A binder for this BACK domain-containing protein from Onchocerca faces a mixed surface, where helices expose leucine and isoleucine side chains close to several arginines. It has to shield the nonpolar groups from water while leaving the charges either solvated or paired.

The target sequence, which may represent one domain of the protein, is: MKTMVLVELASQKTDALIQALIIVGSERSIFGGLMARQKIERIAAAKFQDIVQHKLFGSIPPIIFANIISRCDLHIEKEIDVVDAGIAWICQQEKSLISSALVFSRIRSAFLSRGDRNTIQERFKTLPNGEKARILIKYFIFNLN

The starting design is a minibinder of 63 residues: MDEDERIVESMFDAFERGRPSGGPDPVEAYDAYRERLSATLTEDEIEDRFEAAYDRVLARRRA

The predicted pose of the binder on its target:
Amino acid sequence: MKTMVLVELASQKTDALIQALIIVGSERSIFGGLMARQKIERIAAAKFQDIVQHKLFGSIPPIIFANIISRCDLHIEKEIDVVDAGIAWICQQEKSLISSALVFSRIRSAFLSRGDRNTIQERFKTLPNGEKARILIKYFIFNLN
Amino acid sequence: MDEDERIVESMFDAFERGRPSGGPDPVEAYDAYRERLSATLTEDEIEDRFEAAYDRVLARRRA
Repeated sequence: MKTMVLVELASQKTDALIQALIIVGSERSIFGGLMARQKIERIAAAKFQDIVQHKLFGSIPPIIFANIISRCDLHIEKEIDVVDAGIAWICQQEKSLISSALVFSRIRSAFLSRGDRNTIQERFKTLPNGEKARILIKYFIFNLN
Repeated sequence: MDEDERIVESMFDAFERGRPSGGPDPVEAYDAYRERLSATLTEDEIEDRFEAAYDRVLARRRA
């Protein structure tokens, strides 16, 4: 009952969708079973561009975000757009190493062209100093070289 | 190999191969790992263990 209302609202408005993503990532949600989680993640994959632009995008739990970007029905044009979204997600809110690794483990390097890889390496050079940049460098620089 | 290191290795493998493999899903493996450890460890302790495992795996891959 409450789960169906959550899904319905998430389908209608991006603000509700972001709130639903945060809720289904909570260990304390008694209405956030696997089925509700998968439904909300599917909606987010369909509206990916909308959630990336949202001011609370960085508040999406890491496991939920990793699930969204791993879906085969993710609505994006190129894999580099997923990399851009991951960087934005990390930069909007301080992230731990594990949060960053979970998200970037879903990015498929085989779908990145040589030009895409060069662009990503240049973006890493311009990232601000600090924890977020350190985490990205430890994970991505090794795997892109 | 320790479980946390195995999880980290599978994250690197998933990124490098660029497609699903027949191996375990690293996100599901981490979720289960975190849940089991949360009975006795704090979130910070779990993250410290993972960071140490990440550093060990990275050092091995660079060698």

All structures here are models, and every effect on binding is predicted from them rather than measured. Each candidate is made from, and compared with, the best design so far, called the reference. Substituted residues always belong to the binder.

The first candidate combines F15V and R61Y. F15, in helix 1, lies against target I107, S109, F140, N143 and L144, while R61, in helix 3, only grazes target F142. Computed binding goes down, and the starting design remains the reference. No reliable pose emerges, but valine may be too short to reach the surface that phenylalanine covers.

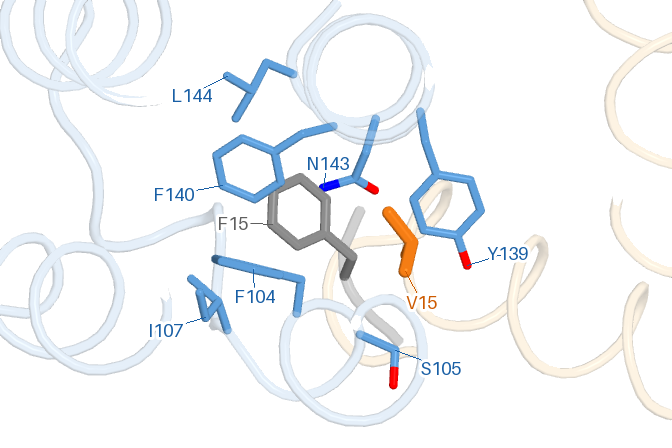
F15V near target I107, F140, N143 and L144, with the old side chain in gray, the new one in orange and target residues in blue. Dashes in these pictures mark polar contacts in a single prediction; the description keeps to bonds found in a majority of the models.

E51K and L58A both alter helix 3, where E51 rests on target L97 and L58 on target K138 and F142. The calculation disfavors the pair and cannot place the binder with confidence. Charge reversal and the loss of leucine's nonpolar bulk are both plausible causes.

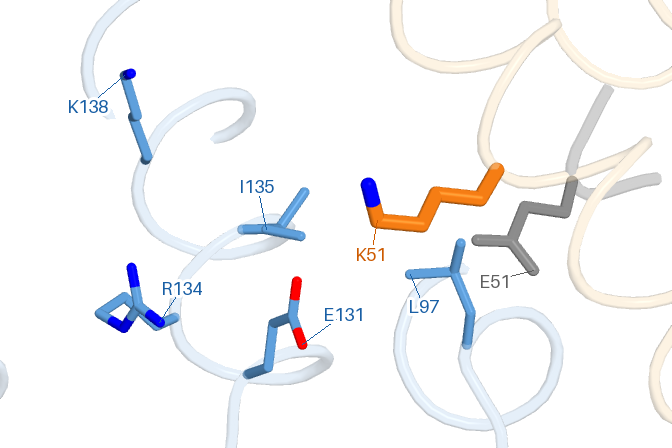
E51K beside target L97, R134 and K138.

F15N changes the broadly packed phenylalanine, and is joined by V27Y in helix 2, where valine nestles among target I63, A66, L102 and R106. This candidate scores below the reference, with no well-defined pose. An amide may suit the largely nonpolar surroundings of position 15 poorly, or tyrosine may crowd position 27.

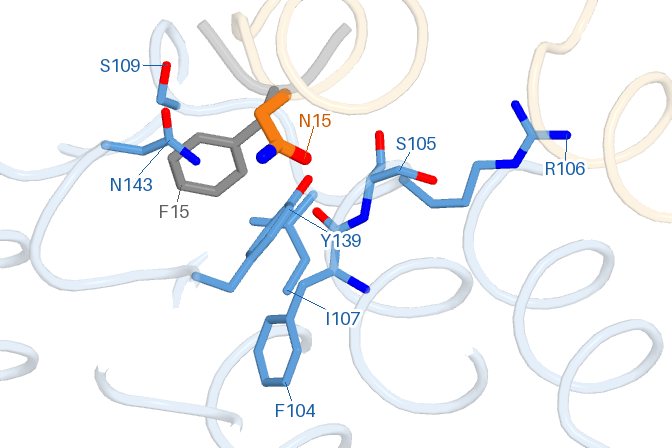
F15N, superimposed on the earlier design's pose, near target I107, S109 and N143.

D31E adds a methylene group to an acidic residue of helix 2 that touches target I63. The modelled interface improves, and the substitution is carried forward. E31 keeps the I63 contact and forms a salt bridge with target R37. Since the charge is unchanged, the gain probably comes from reach, with the longer side chain bringing its carboxylate to the arginine.

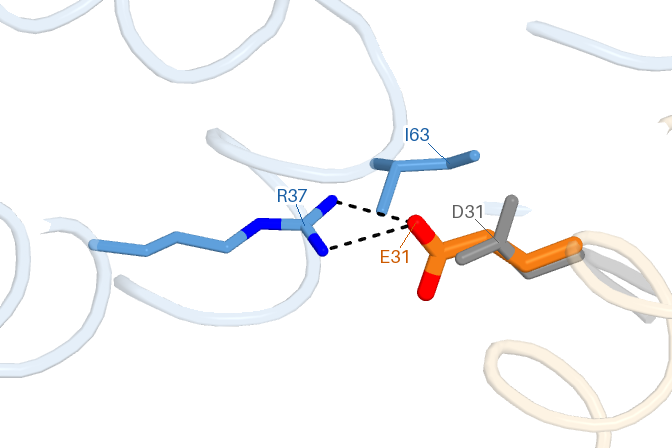
D31E with target R37 and I63.

F15W and F50W enlarge two aromatic rings. In the reference, F15 contacts target I107, S109, N143 and L144 and hydrogen-bonds to S109 through its backbone, while F50, in helix 3, leans on target I98. Computed binding goes down sharply, and no dependable pose is found. The indole may be too bulky at either position or at both.

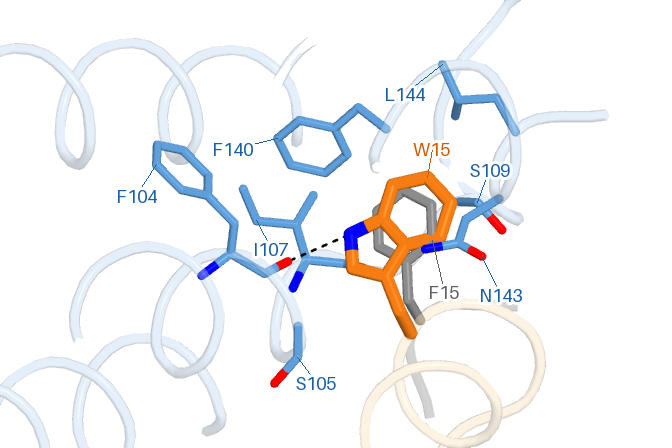
F15W among target I107, S109, N143 and L144.

V27W changes only the valine seated among target I63, A66, L102 and R106. It is strongly disfavored by the calculation, which settles on no clear arrangement. Together with the earlier tyrosine candidate, this suggests a space that accepts a compact side chain but has no room for a large ring.

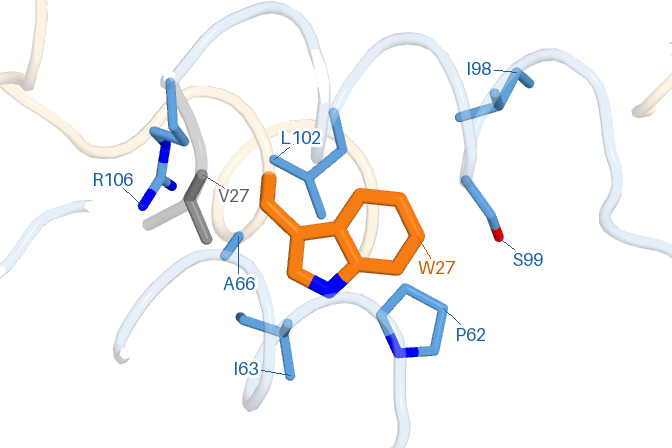
V27W with target I63, A66, L102 and R106.

F50A and R61T shorten two side chains of helix 3, which in the reference contact target I98 and F142, respectively. The candidate scores below the reference, and its placement is uncertain. Uncovering I98 is a reasonable explanation, although the effect of R61T cannot be separated.

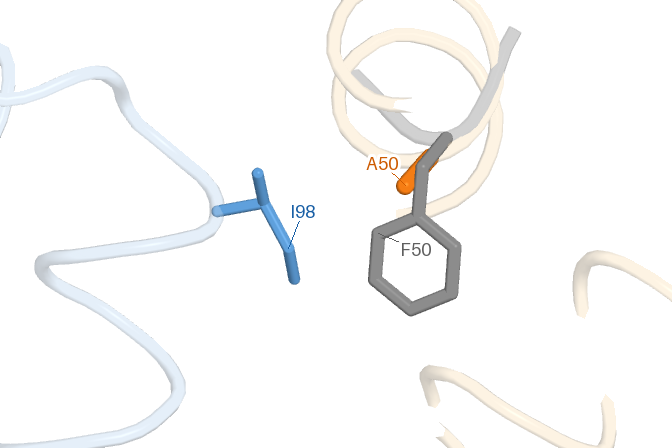
F50A, superimposed on the earlier design's pose, beside target I98.

F15Y, V27I and E51L place one substitution in each helix. F15 lies by target I107, S109, N143 and L144, V27 by target I63, A66, L102 and R106, and E51 by target L97. The modelled interface deteriorates, so the reference still carries D31E alone. In a shifted pose, Y15 hydrogen-bonds to the backbone of target N143, I27 meets target P62, I63, L102 and V103, and L51 meets target I98 and I135. Binder E28 takes over the R37 salt bridge from E31, and binder M11 leaves target A101 and S105. The new contacts apparently fail to repay those displaced.

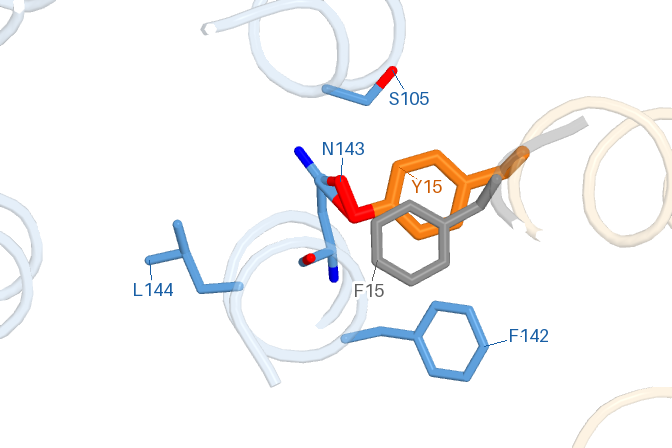
F15Y near target F142, N143 and L144, with the old binder superimposed on the new pose.

F15M replaces the ring beside target I107, S109, N143 and L144 with a flexible thioether chain. It comes with Y54F in helix 3, where tyrosine touches target L97, A101 and Y139 and hydrogen-bonds to the Y139 backbone. Computed binding goes up, and both substitutions enter the reference. The binder moves, setting M15 against target F104, S105, L136 and Y139, and F54 against target L97, I98, A101 and L136. Binder E16 gains a hydrogen bond to target Y139 and binder P20 reaches target R108, while binder D55 and L58 lose target K138. Methionine's flexibility and the removal of the hydroxyl may allow closer nonpolar packing, but neither can be credited alone.

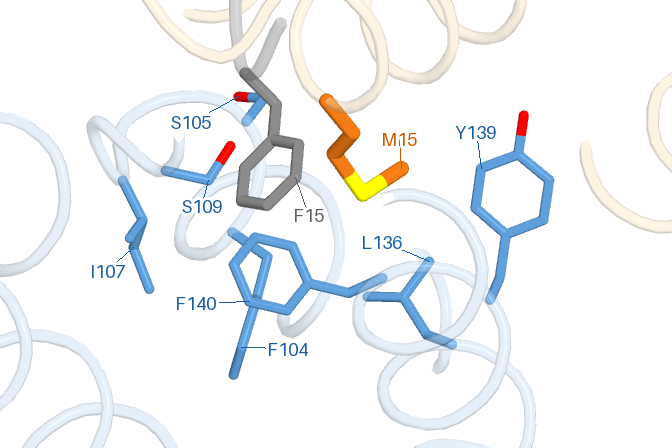
F15M among target F104, S105, L136 and Y139.

R34L replaces an arginine of helix 2 that forms a salt bridge with target E27. The candidate scores far below the reference. L34 makes no persistent contact, and the pose shifts, separating binder M11 from target I98 and binder M15 from target L136. In this sequence, the ion pair may help to hold the binder's orientation.

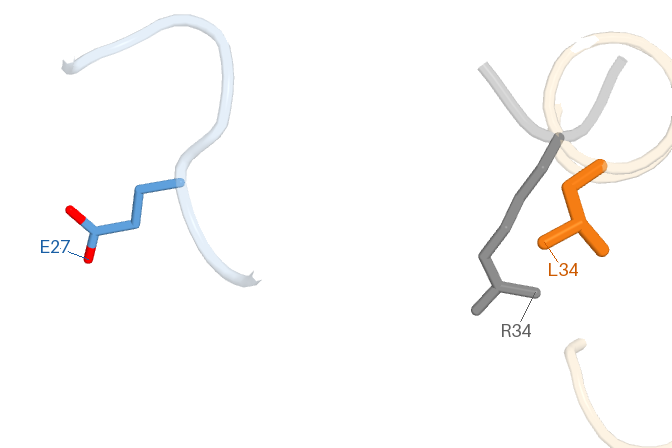
R34L with target E27.

A14S adds a hydroxyl to an alanine of helix 1 that sits against target S105, and R62L alters a loop residue with no lasting target contact. The modelled interface deteriorates markedly. S14 hydrogen-bonds to the S105 backbone and L62 stays unengaged, but binder G18 loses its backbone hydrogen bonds with target S109 and A110. The new bond may be poor compensation for that pairing.

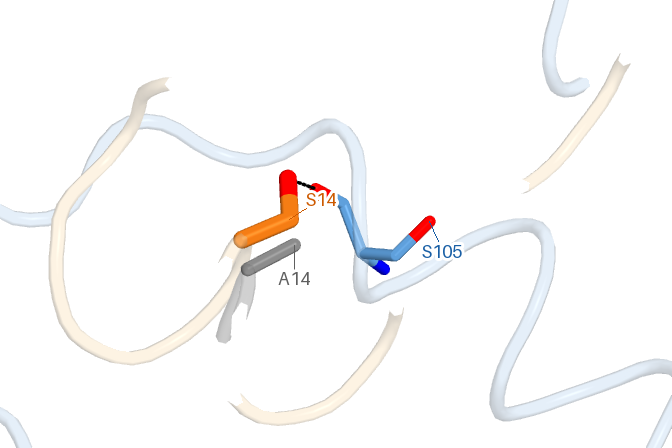
A14S beside target S105.

E16R and Y30R introduce two arginines. E16, in helix 1, hydrogen-bonds to target Y139, and Y30, in helix 2, covers target I63, I98 and L102. Computed binding falls steeply, leaving no trustworthy pose. A charge on that aliphatic patch is probably costly, and the charge reversal at position 16 may contribute.

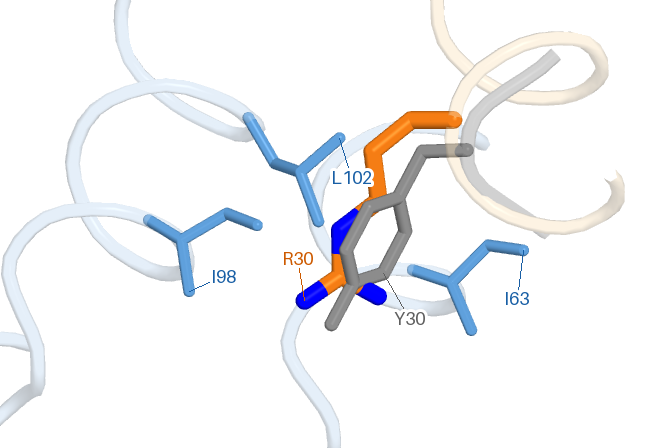
Y30R with target I63, I98 and L102.

Y30T changes the same tyrosine over target I63, I98 and L102, alongside E35T and R62L at positions without stable contacts. The calculation heavily disfavors the combination. T30 retains I98 and L102 but loses I63, and L62 finds target F142. As the binder shifts, its M11, A14 and M15 lose target I98, S105 and F104, respectively. Threonine may be too small to span the patch, though its effect is not isolated.

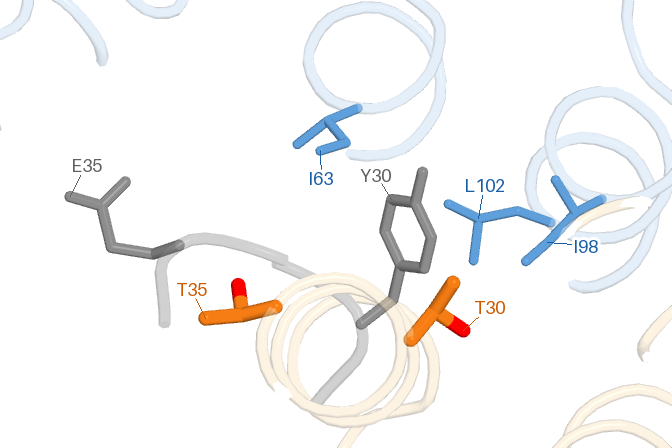
Y30T and E35T with target I63, I98 and L102.

A14S is next made alone, at the alanine that touches target S105. Computed binding goes down, even though serine keeps that contact and adds a hydrogen bond to the S105 backbone. The contacts do not explain the loss, which might reflect the cost of desolvating a hydroxyl. The larger drop with R62L suggests that the loop substitution also matters in that pair.

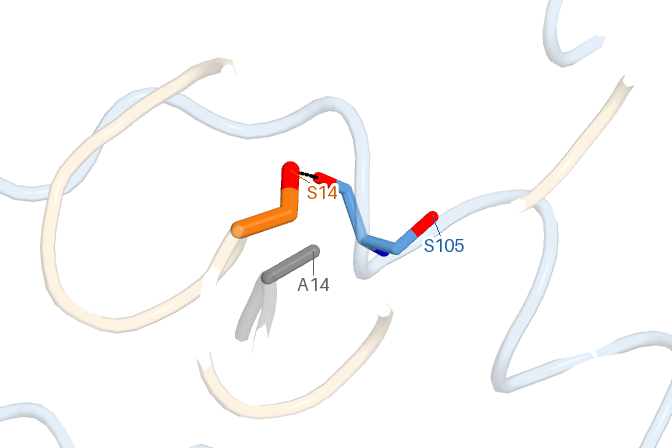
A14S next to target S105.

E51D shortens a glutamate that now hydrogen-bonds to the backbone of target L97 and pairs with target K132, while R61E reverses a charge that merely brushes target Y139. The result scores far below the reference. D51 keeps the salt bridge and touches L97 without the hydrogen bond, and E61 remains marginal. Binder G18 again loses its backbone pairing with target S109 and A110. Shorter reach or altered charge may disturb how the binder sits.

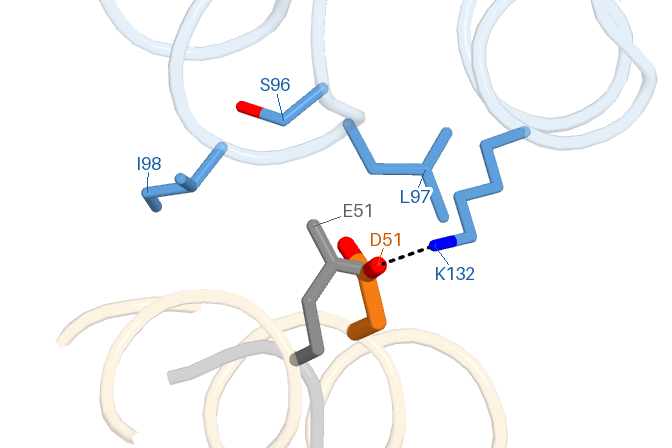
E51D near target L97 and K132.

E47D, E51Y and D55S change three acidic residues of helix 3. E51 engages target L97 and K132, whereas E47 only skims target S96 and I98, and D55 target L97. This set is strongly disfavored, with no convincing pose. Tyrosine cannot preserve the salt bridge, which may account for part of the loss.

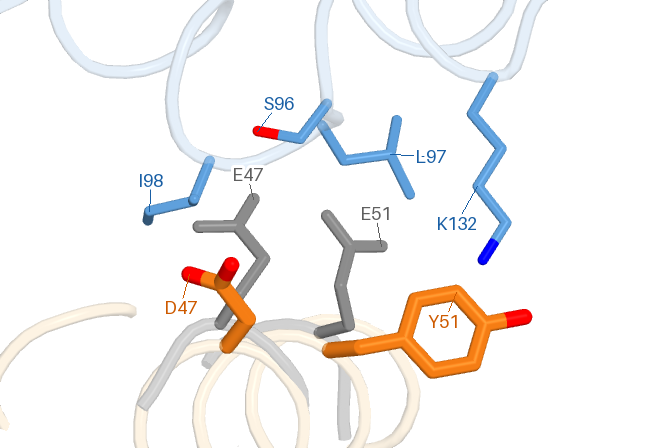
E51Y and E47D, superimposed on the earlier design's pose, with target S96, L97, I98 and K132.

M11V, R34L and A39E are made together. M11, in helix 1, contacts target I98, A101 and L102, R34 pairs with target E27, and A39, in helix 2, has no regular partner. The modelled interface improves, and this candidate becomes the reference. V11 touches only A101, L34 lightly meets target I63, and E39 remains free. Binder M15 gains target A101 and binder E47 gains target S96, while binder E16 no longer lies against target Y139. These contacts do not readily explain the gain. Because R34L alone is strongly disfavored, its effect appears to depend on context, and the smaller valine may let the helices settle without the salt bridge.

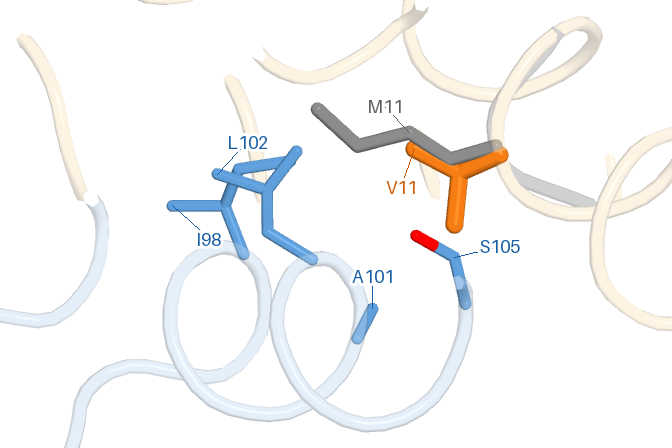
M11V among target I98, A101, L102 and S105.

This candidate is the best design overall. It carries M11V, F15M, D31E, R34L, A39E and Y54F, scores far above the starting design, and has a confidently predicted interface.

Its sequence is: MDEDERIVESVFDAMERGRPSGGPDPVEAYEAYLERLSETLTEDEIEDRFEAAFDRVLARRRA

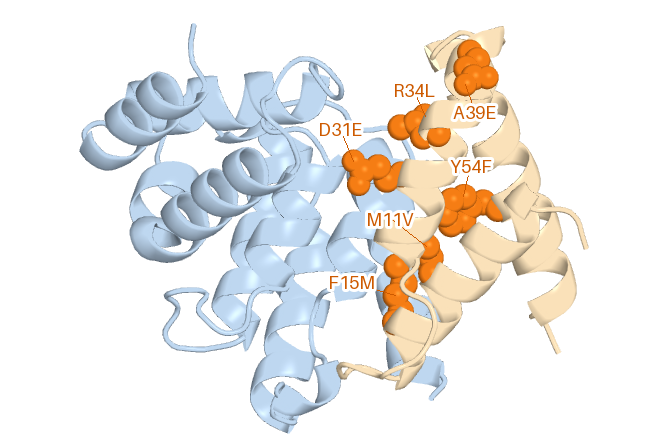
The final complex, with the target in pale blue, the binder in pale orange and the side chains that differ from the start as orange spheres.

The predictions favor a binder that covers target L97, I98, A101 and L102 with nonpolar side chains of suitable size. On the binder, that means aromatic rings at positions 30, 50 and 54, a compact valine at 27 and a flexible methionine at 15, the last favored together with F54. Valine at 11 is supported only in combination with L34 and E39. Around this center, binder D25 and E31 pair with target R106 and R37, with glutamate supplying the reach at 31. Binder P20 and E47 rest on target R108 and S96, and the backbone of binder G18 bonds to target S109 and A110.

The calculations argue most directly against tryptophan at binder position 27, serine at 14 and R34L made on its own. With less certainty, because the substitutions come in groups, they also disfavor short or enlarged side chains at 15, a charged or small residue at 30, a change of size at 50, and replacement of the glutamate at 51.